The target surface covered by this binder was mostly helical, with aromatic and aliphatic side chains next to a stretch of charged and polar loops. It belonged to a transglycosylase SLT domain-containing protein from Burkholderiales.

Target sequence: MKRLGPILLLVLSLSSPTAHADCLDDAAAYHRVDGALLRSIALHESHMNPLAINRNRDGSQDLGLMQINSAHLPRLARYGITRQQLLDACINAYVGAWILHANIDRFGATWRAVGAYNATTPAKQLRYANQIYTRWQSLQRAALP

Starting 63-residue minibinder: MSEPVNDESESELQRLKRQAYERYRSANPEIARVLAALDAMFDDFLSSSDSDDDDLFRDRDRD

Predicted structure:
Amino acid sequence: MKRLGPILLLVLSLSSPTAHADCLDDAAAYHRVDGALLRSIALHESHMNPLAINRNRDGSQDLGLMQINSAHLPRLARYGITRQQLLDACINAYVGAWILHANIDRFGATWRAVGAYNATTPAKQLRYANQIYTRWQSLQRAALP
Amino acid sequence: MSEPVNDESESELQRLKRQAYERYRSANPEIARVLAALDAMFDDFLSSSDSDDDDLFRDRDRD
């Protein structure tokens, strides 16, 4: 039996089948947002499914891993980012992290910035932020001894 | 042959992990183009008026 596995296993473990989580951590680092927060949003929004598509009552759609709303498409298109690219887990993660980073710039590093990922109404923002915080707490507890 | 546990072997593992990560990034020119686009998009966001941000701050009202 040929053993190419030791070298490939080292490389494969660095590019594990959970590459979506690696992309979220990379995107969070690039945009200087918290990695566990970005993962919590992706878990909440799509359950880590990069092919998730949902329809809103206003006819817009939420696309991919971080459920990027189709209202973003005209802006993204001006910079050469297409709707099809939002179904790529890593591209979606970078765009979603960009949106969170823009929220933090506008509202500060507060629960409002997290809530603004979902809504403009304060009550909806608080509800969303609490849902994300619950997931975030769970990730933090799993990382403790 | 790898030596039993020493500081250089653990530093070597960290170096190998970083190199694998950098090869991943450099092998994805599409990601590099997206990152450049997002940088430009953020520069424009910082200089934009409030009316340009309506697409960023919306309610998402699912069925």

The binder laid its second helix across target Y79, I91, Y94 and W98, while its C-terminal tail reached the loops. Every structure and binding change here was computed by a predictive model, and none was measured. Each step edited the binder and was compared with the reference, the best design up to that point.

The first step, F42N, gave a variant predicted to bind far worse than the reference. F42, in the second helix, had rested against target W98, H101, A102 and D105, whereas asparagine only hydrogen-bonded to W98. Binder L38 and F45 also lost contacts with W98. A small amide probably could not replace the broad face of the ring.

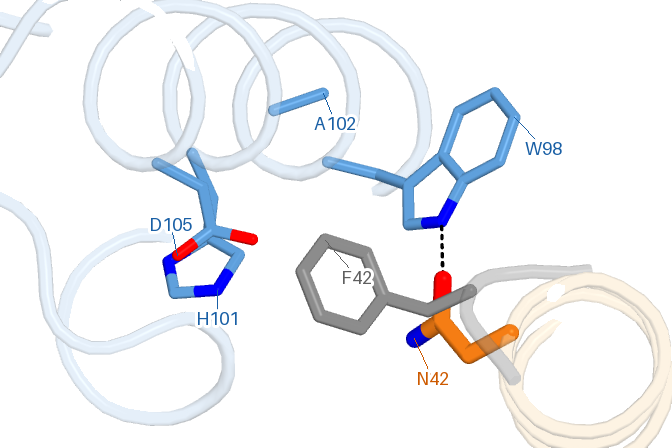
F42N beside target W98, H101, A102 and D105, with the old side chain gray, the new one orange and target residues blue. Each close-up shows one of several predicted models, with close polar atoms joined by dashes; some don't hold up in repeat predictions, and the text doesn't count them.

D59N left a much weaker binder in the model. The tail aspartate had touched target A119, hydrogen-bonded to the backbone and side chain of T120, and formed a salt bridge with K124. Asparagine merely touched target N118, and the pose shifted. Although similar in shape, an amide accepts hydrogen bonds less readily than a carboxylate, which may have loosened the hold on T120.

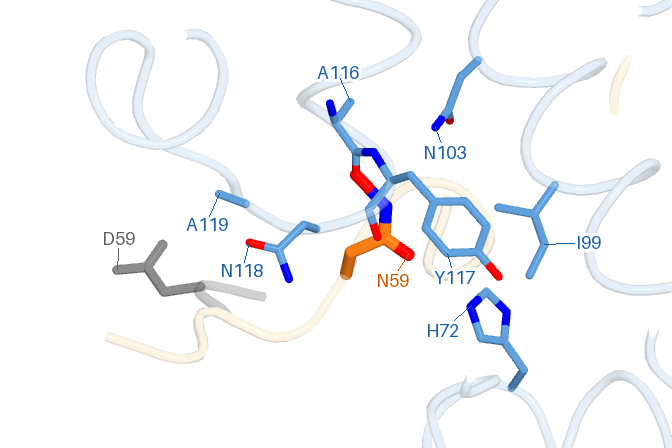
D59N near target N118 and A119, with the old binder overlaid on the new pose.

M41I/F42M/R58I appeared to compromise predicted binding severely. I41 kept the methionine's partners, but M42 retained only target W98. In the tail, I58 gave up a salt bridge to target D58 and lay against N69, A71 and H72. The thinner contact at position 42 echoed the first step, though no single edit could be blamed.

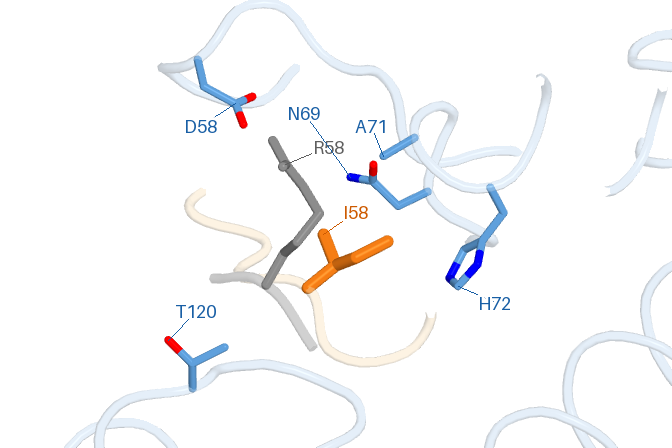
R58I among target D58, N69, A71 and H72.

With Y24M, computed binding was essentially flat. This first-helix tyrosine had only grazed target C23, and methionine found no lasting partner, so there was apparently little to lose.

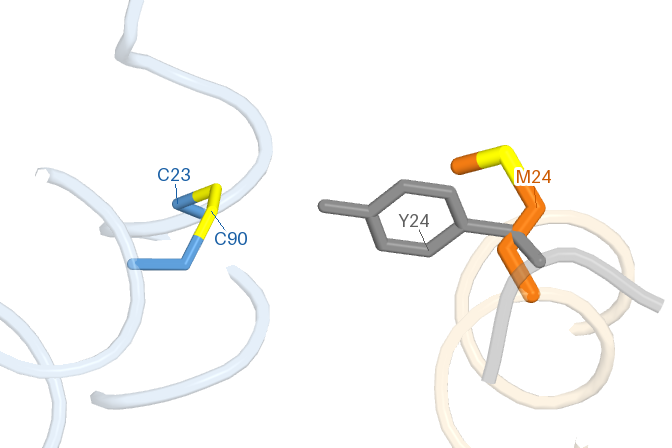
Y24M near target C23 and C90.

Following D53N, the complex was predicted to be more stable, and this variant became the reference. In the third helix, salt bridges to target R75 and R106 gave way to a hydrogen bond with R75, while binder R60 gained contact with target D62. Removing a charge from a very acidic segment may have eased internal repulsion, but the contacts alone did not explain the gain.

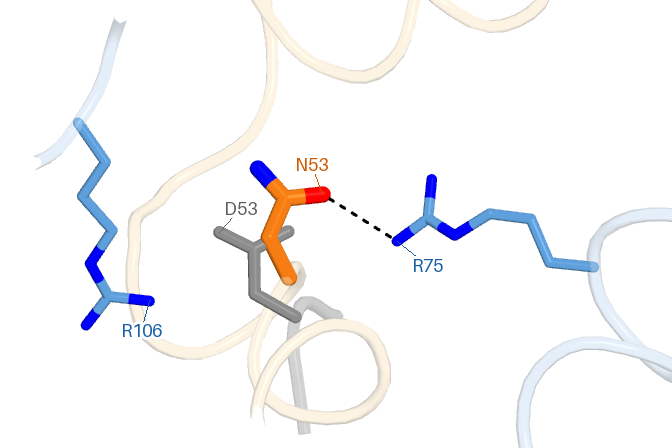
D53N with target R75 and R106.

According to the prediction, A37M/F57Y/D61E bound far worse than the new reference. Locally, all looked harmless: M37 added contact with target G80, Y57 hydrogen-bonded to target N103, and E61 added a salt bridge to target R57. Elsewhere, binder L38 lost target H31, and binder D44 lost its hydrogen bond to Y79. The larger residue at 37 may have displaced the second helix, although its effect was not isolated.

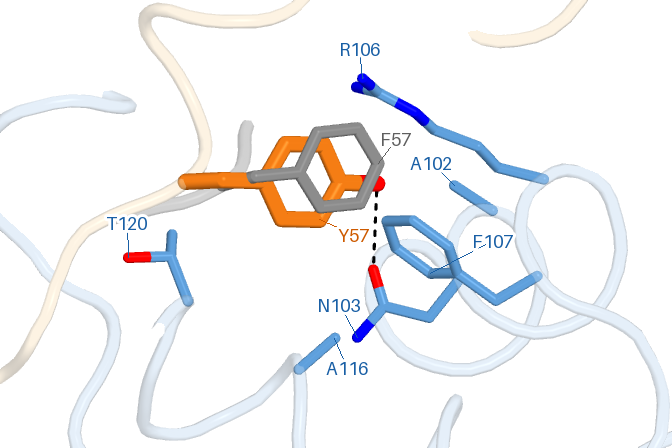
F57Y among target N103, R106, F107 and A116.

E22S/V34Y/A37Q made the modelled binder much weaker, and no reliable placement on the target emerged. E22 had lacked a steady partner, while V34 had touched target I91 and A37 had sat against Y79 and I81. Crowding at those two small second-helix residues was plausible, but there were no dependable new contacts to confirm it.

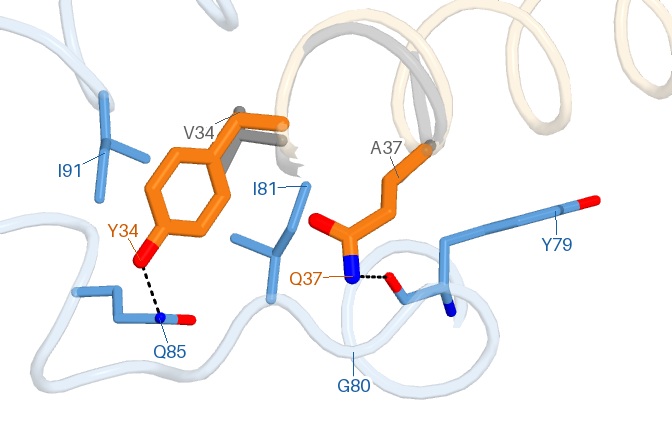
V34Y and A37Q near target Y79, I81 and I91.

F42I appeared to cut predicted binding sharply. Isoleucine touched target W98 but missed H101, A102 and D105, and the binder's L38 backbone again lost its hydrogen bond to W98. Hydrophobicity alone thus seemed insufficient, and the site probably needed the reach and flat shape of phenylalanine.

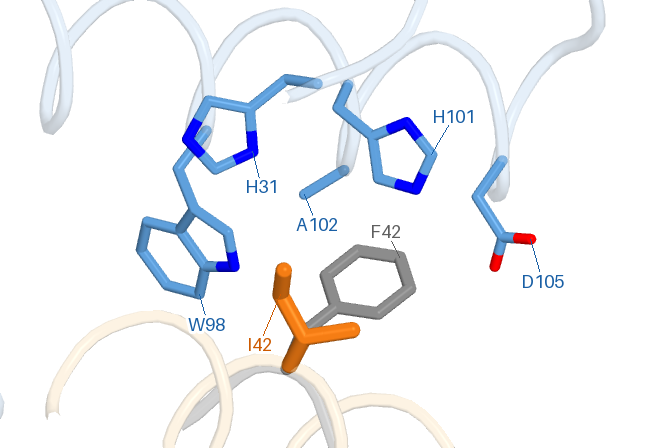
F42I with target W98, H101, A102 and D105.

For A37E/D44S/N53R, computed binding was far down against the reference. E37 kept target Y79 but lost I81, S44 lost the aspartate's hydrogen bond to Y79, and R53 had no persistent partner. A carboxylate beside a nonpolar patch and an arginine near target arginines could both have been costly. Every variant that enlarged A37 had fared badly, though always alongside other edits.

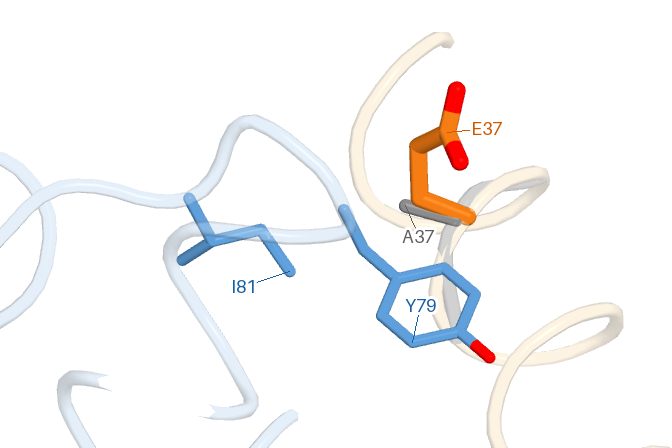
A37E beside target Y79 and I81.

Following Y21L, the modelled complex was about equally stable, and the reference stayed. The first-helix tyrosine had touched target D25 and D26, and leucine kept only D26, suggesting that the ring contributed little.

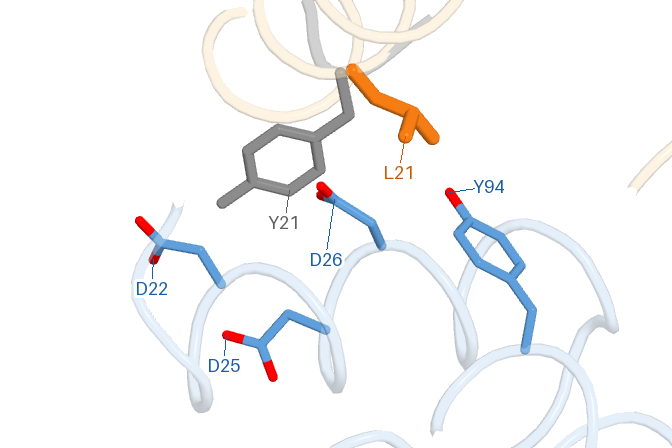
Y21L near target D25 and D26.

The N53W/F57T/D59G variant was predicted to bind worse than the reference, and its pose shifted. W53 lay against target R75, Y79 and W98. However, T57 traded the ring's contacts with target N103, R106 and F107 for a hydrogen bond to R106, and G59 made only a backbone hydrogen bond with target A116. Loosening the tail may have outweighed whatever the tryptophan offered.

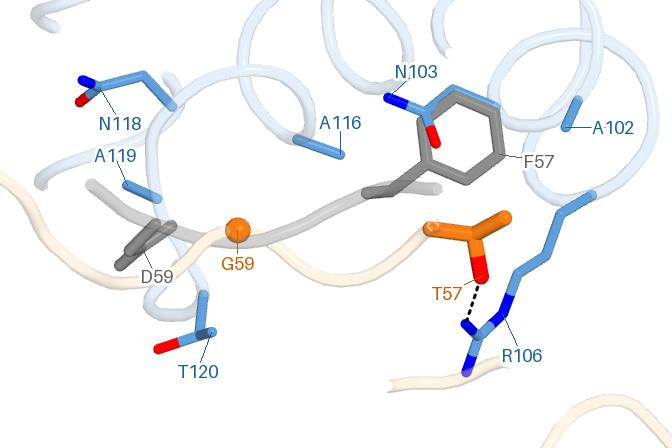
F57T and D59G near target R106, A116 and T120, with the old binder overlaid on the new pose.

Y21R/L38F/A40S left a far weaker binder by prediction. R21 scarcely reached target Y30, and S40 still touched Y79. L38 had nestled among target H31, I81, Y94, V95 and W98; phenylalanine gained Y30 but lost I81 and the backbone hydrogen bond to W98. Neighbouring binder A37 and D39 lost contacts too, hinting that the ring was too bulky, although it was never tested alone.

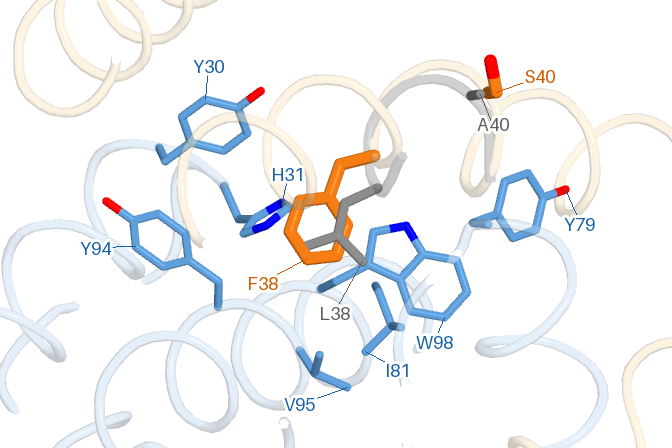
L38F and A40S among target Y30, Y79, I81, Y94 and W98.

E3P/L13W/D55W appeared to boost predicted binding and became the reference. Neither E3 nor L13 had held a steady contact. Now P3, near the N-terminus, lay against target A109, T110 and W111, while W13 in the first helix touched target R32 and H101 and hydrogen-bonded to the Y30 backbone. In the third helix, W55 replaced a salt bridge to target R75 with packing against H72, R75 and W98. Binder M1 and P4 also engaged, though N53 lost its hydrogen bond. The wider footprint probably helped, but the credit belonged to the edits jointly.

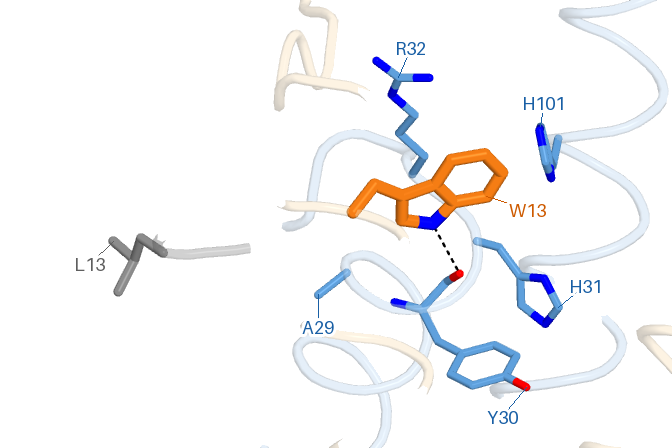
L13W with target Y30, R32 and H101, with the old binder overlaid on the new pose.

D59E left computed binding about level with this reference. Glutamate preserved the contacts with target A119, T120 and K124 and added hydrogen bonds to T121, while binder D61 switched its salt bridge from target K124 to R57. The site seemed to accommodate the extra length without rewarding it.

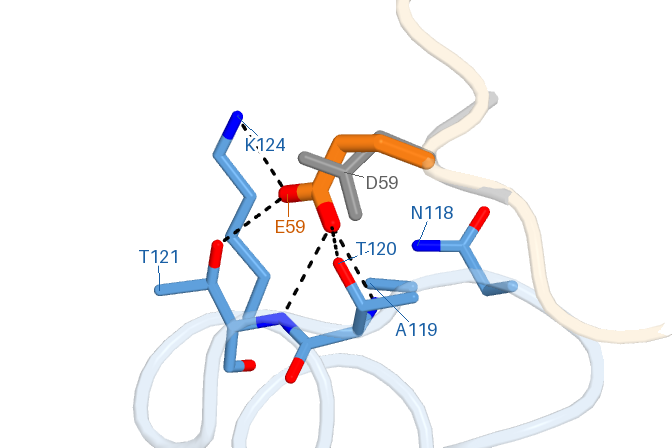
D59E with target A119, T120, T121 and K124.

Following E8M, the complex was more stable in the model, and the edit was carried forward. This N-terminal loop position kept its backbone hydrogen bond to target R32, and methionine added packing against that residue. Glutamate had formed no salt bridge there, so a nonpolar chain lying along the arginine was probably more useful.

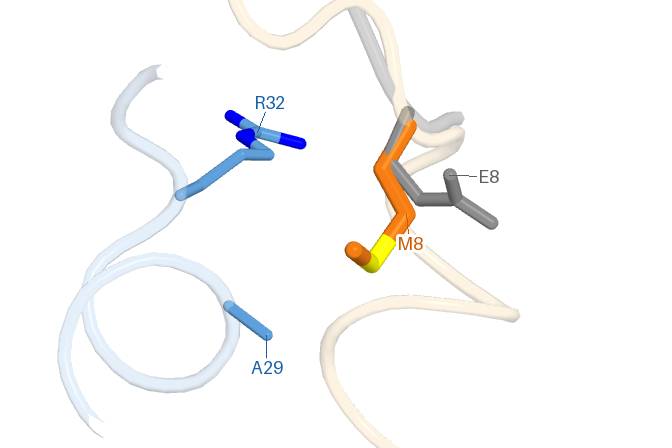
E8M beside target A29 and R32.

The A20R/D59S/D63E variant was predicted to bind much like the reference and was not kept. R20 added a salt bridge to target D26, while E63 lost one to target R55. S59 lost target K124 but kept the hydrogen bonds to T120. Across the variants at position 59, keeping those bonds tracked the outcome better than charge did, although the accompanying edits might have masked a cost here.

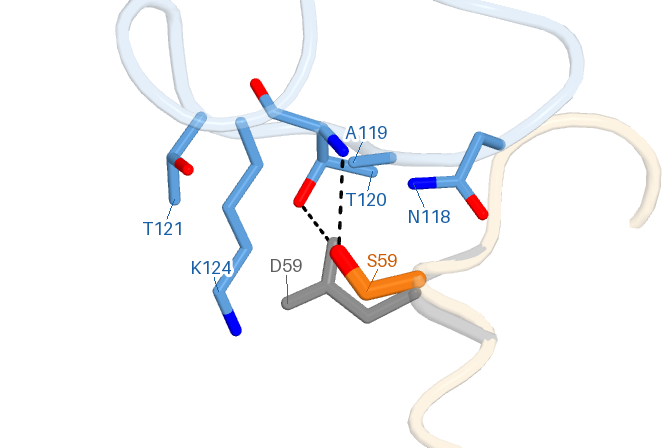
D59S with target A119, T120 and K124.

The best design overall carried E3P/E8M/L13W/D53N/D55W. It was predicted to bind far better than the start, with a confidently modelled interface.

Final sequence: MSPPVNDMSESEWQRLKRQAYERYRSANPEIARVLAALDAMFDDFLSSSDSDNDWLFRDRDRD

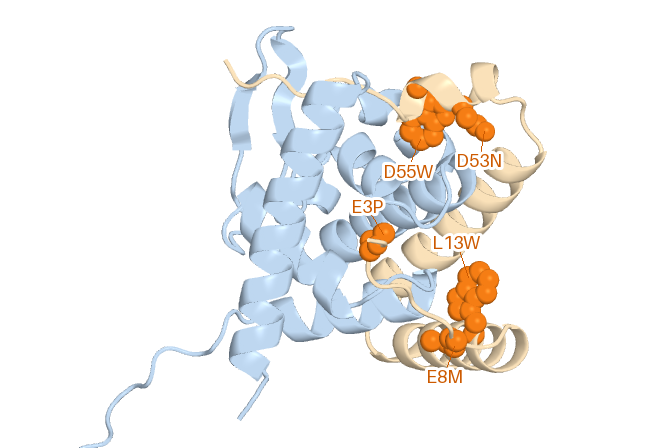
The final complex, with the target pale blue, the binder pale orange and the changed side chains as orange spheres.

Taken together, the predictions favored a closely fitted second helix: phenylalanine at binder position 42 against target W98, H101 and A102 and, on the less direct evidence of combined edits, leucine at 38 and small residues at 34 and 37. In the tail, they favored a side chain at 59 that held its hydrogen bonds to target T120, with F57, R60 and R62 retained around it. Gains came from neutral asparagine at 53, methionine at 8 against target R32, and the combination of proline at 3 with tryptophans at 13 and 55. The changes to avoid were a smaller or nonaromatic residue at 42, asparagine at 59 and, probably, extra bulk along the second helix's contact face.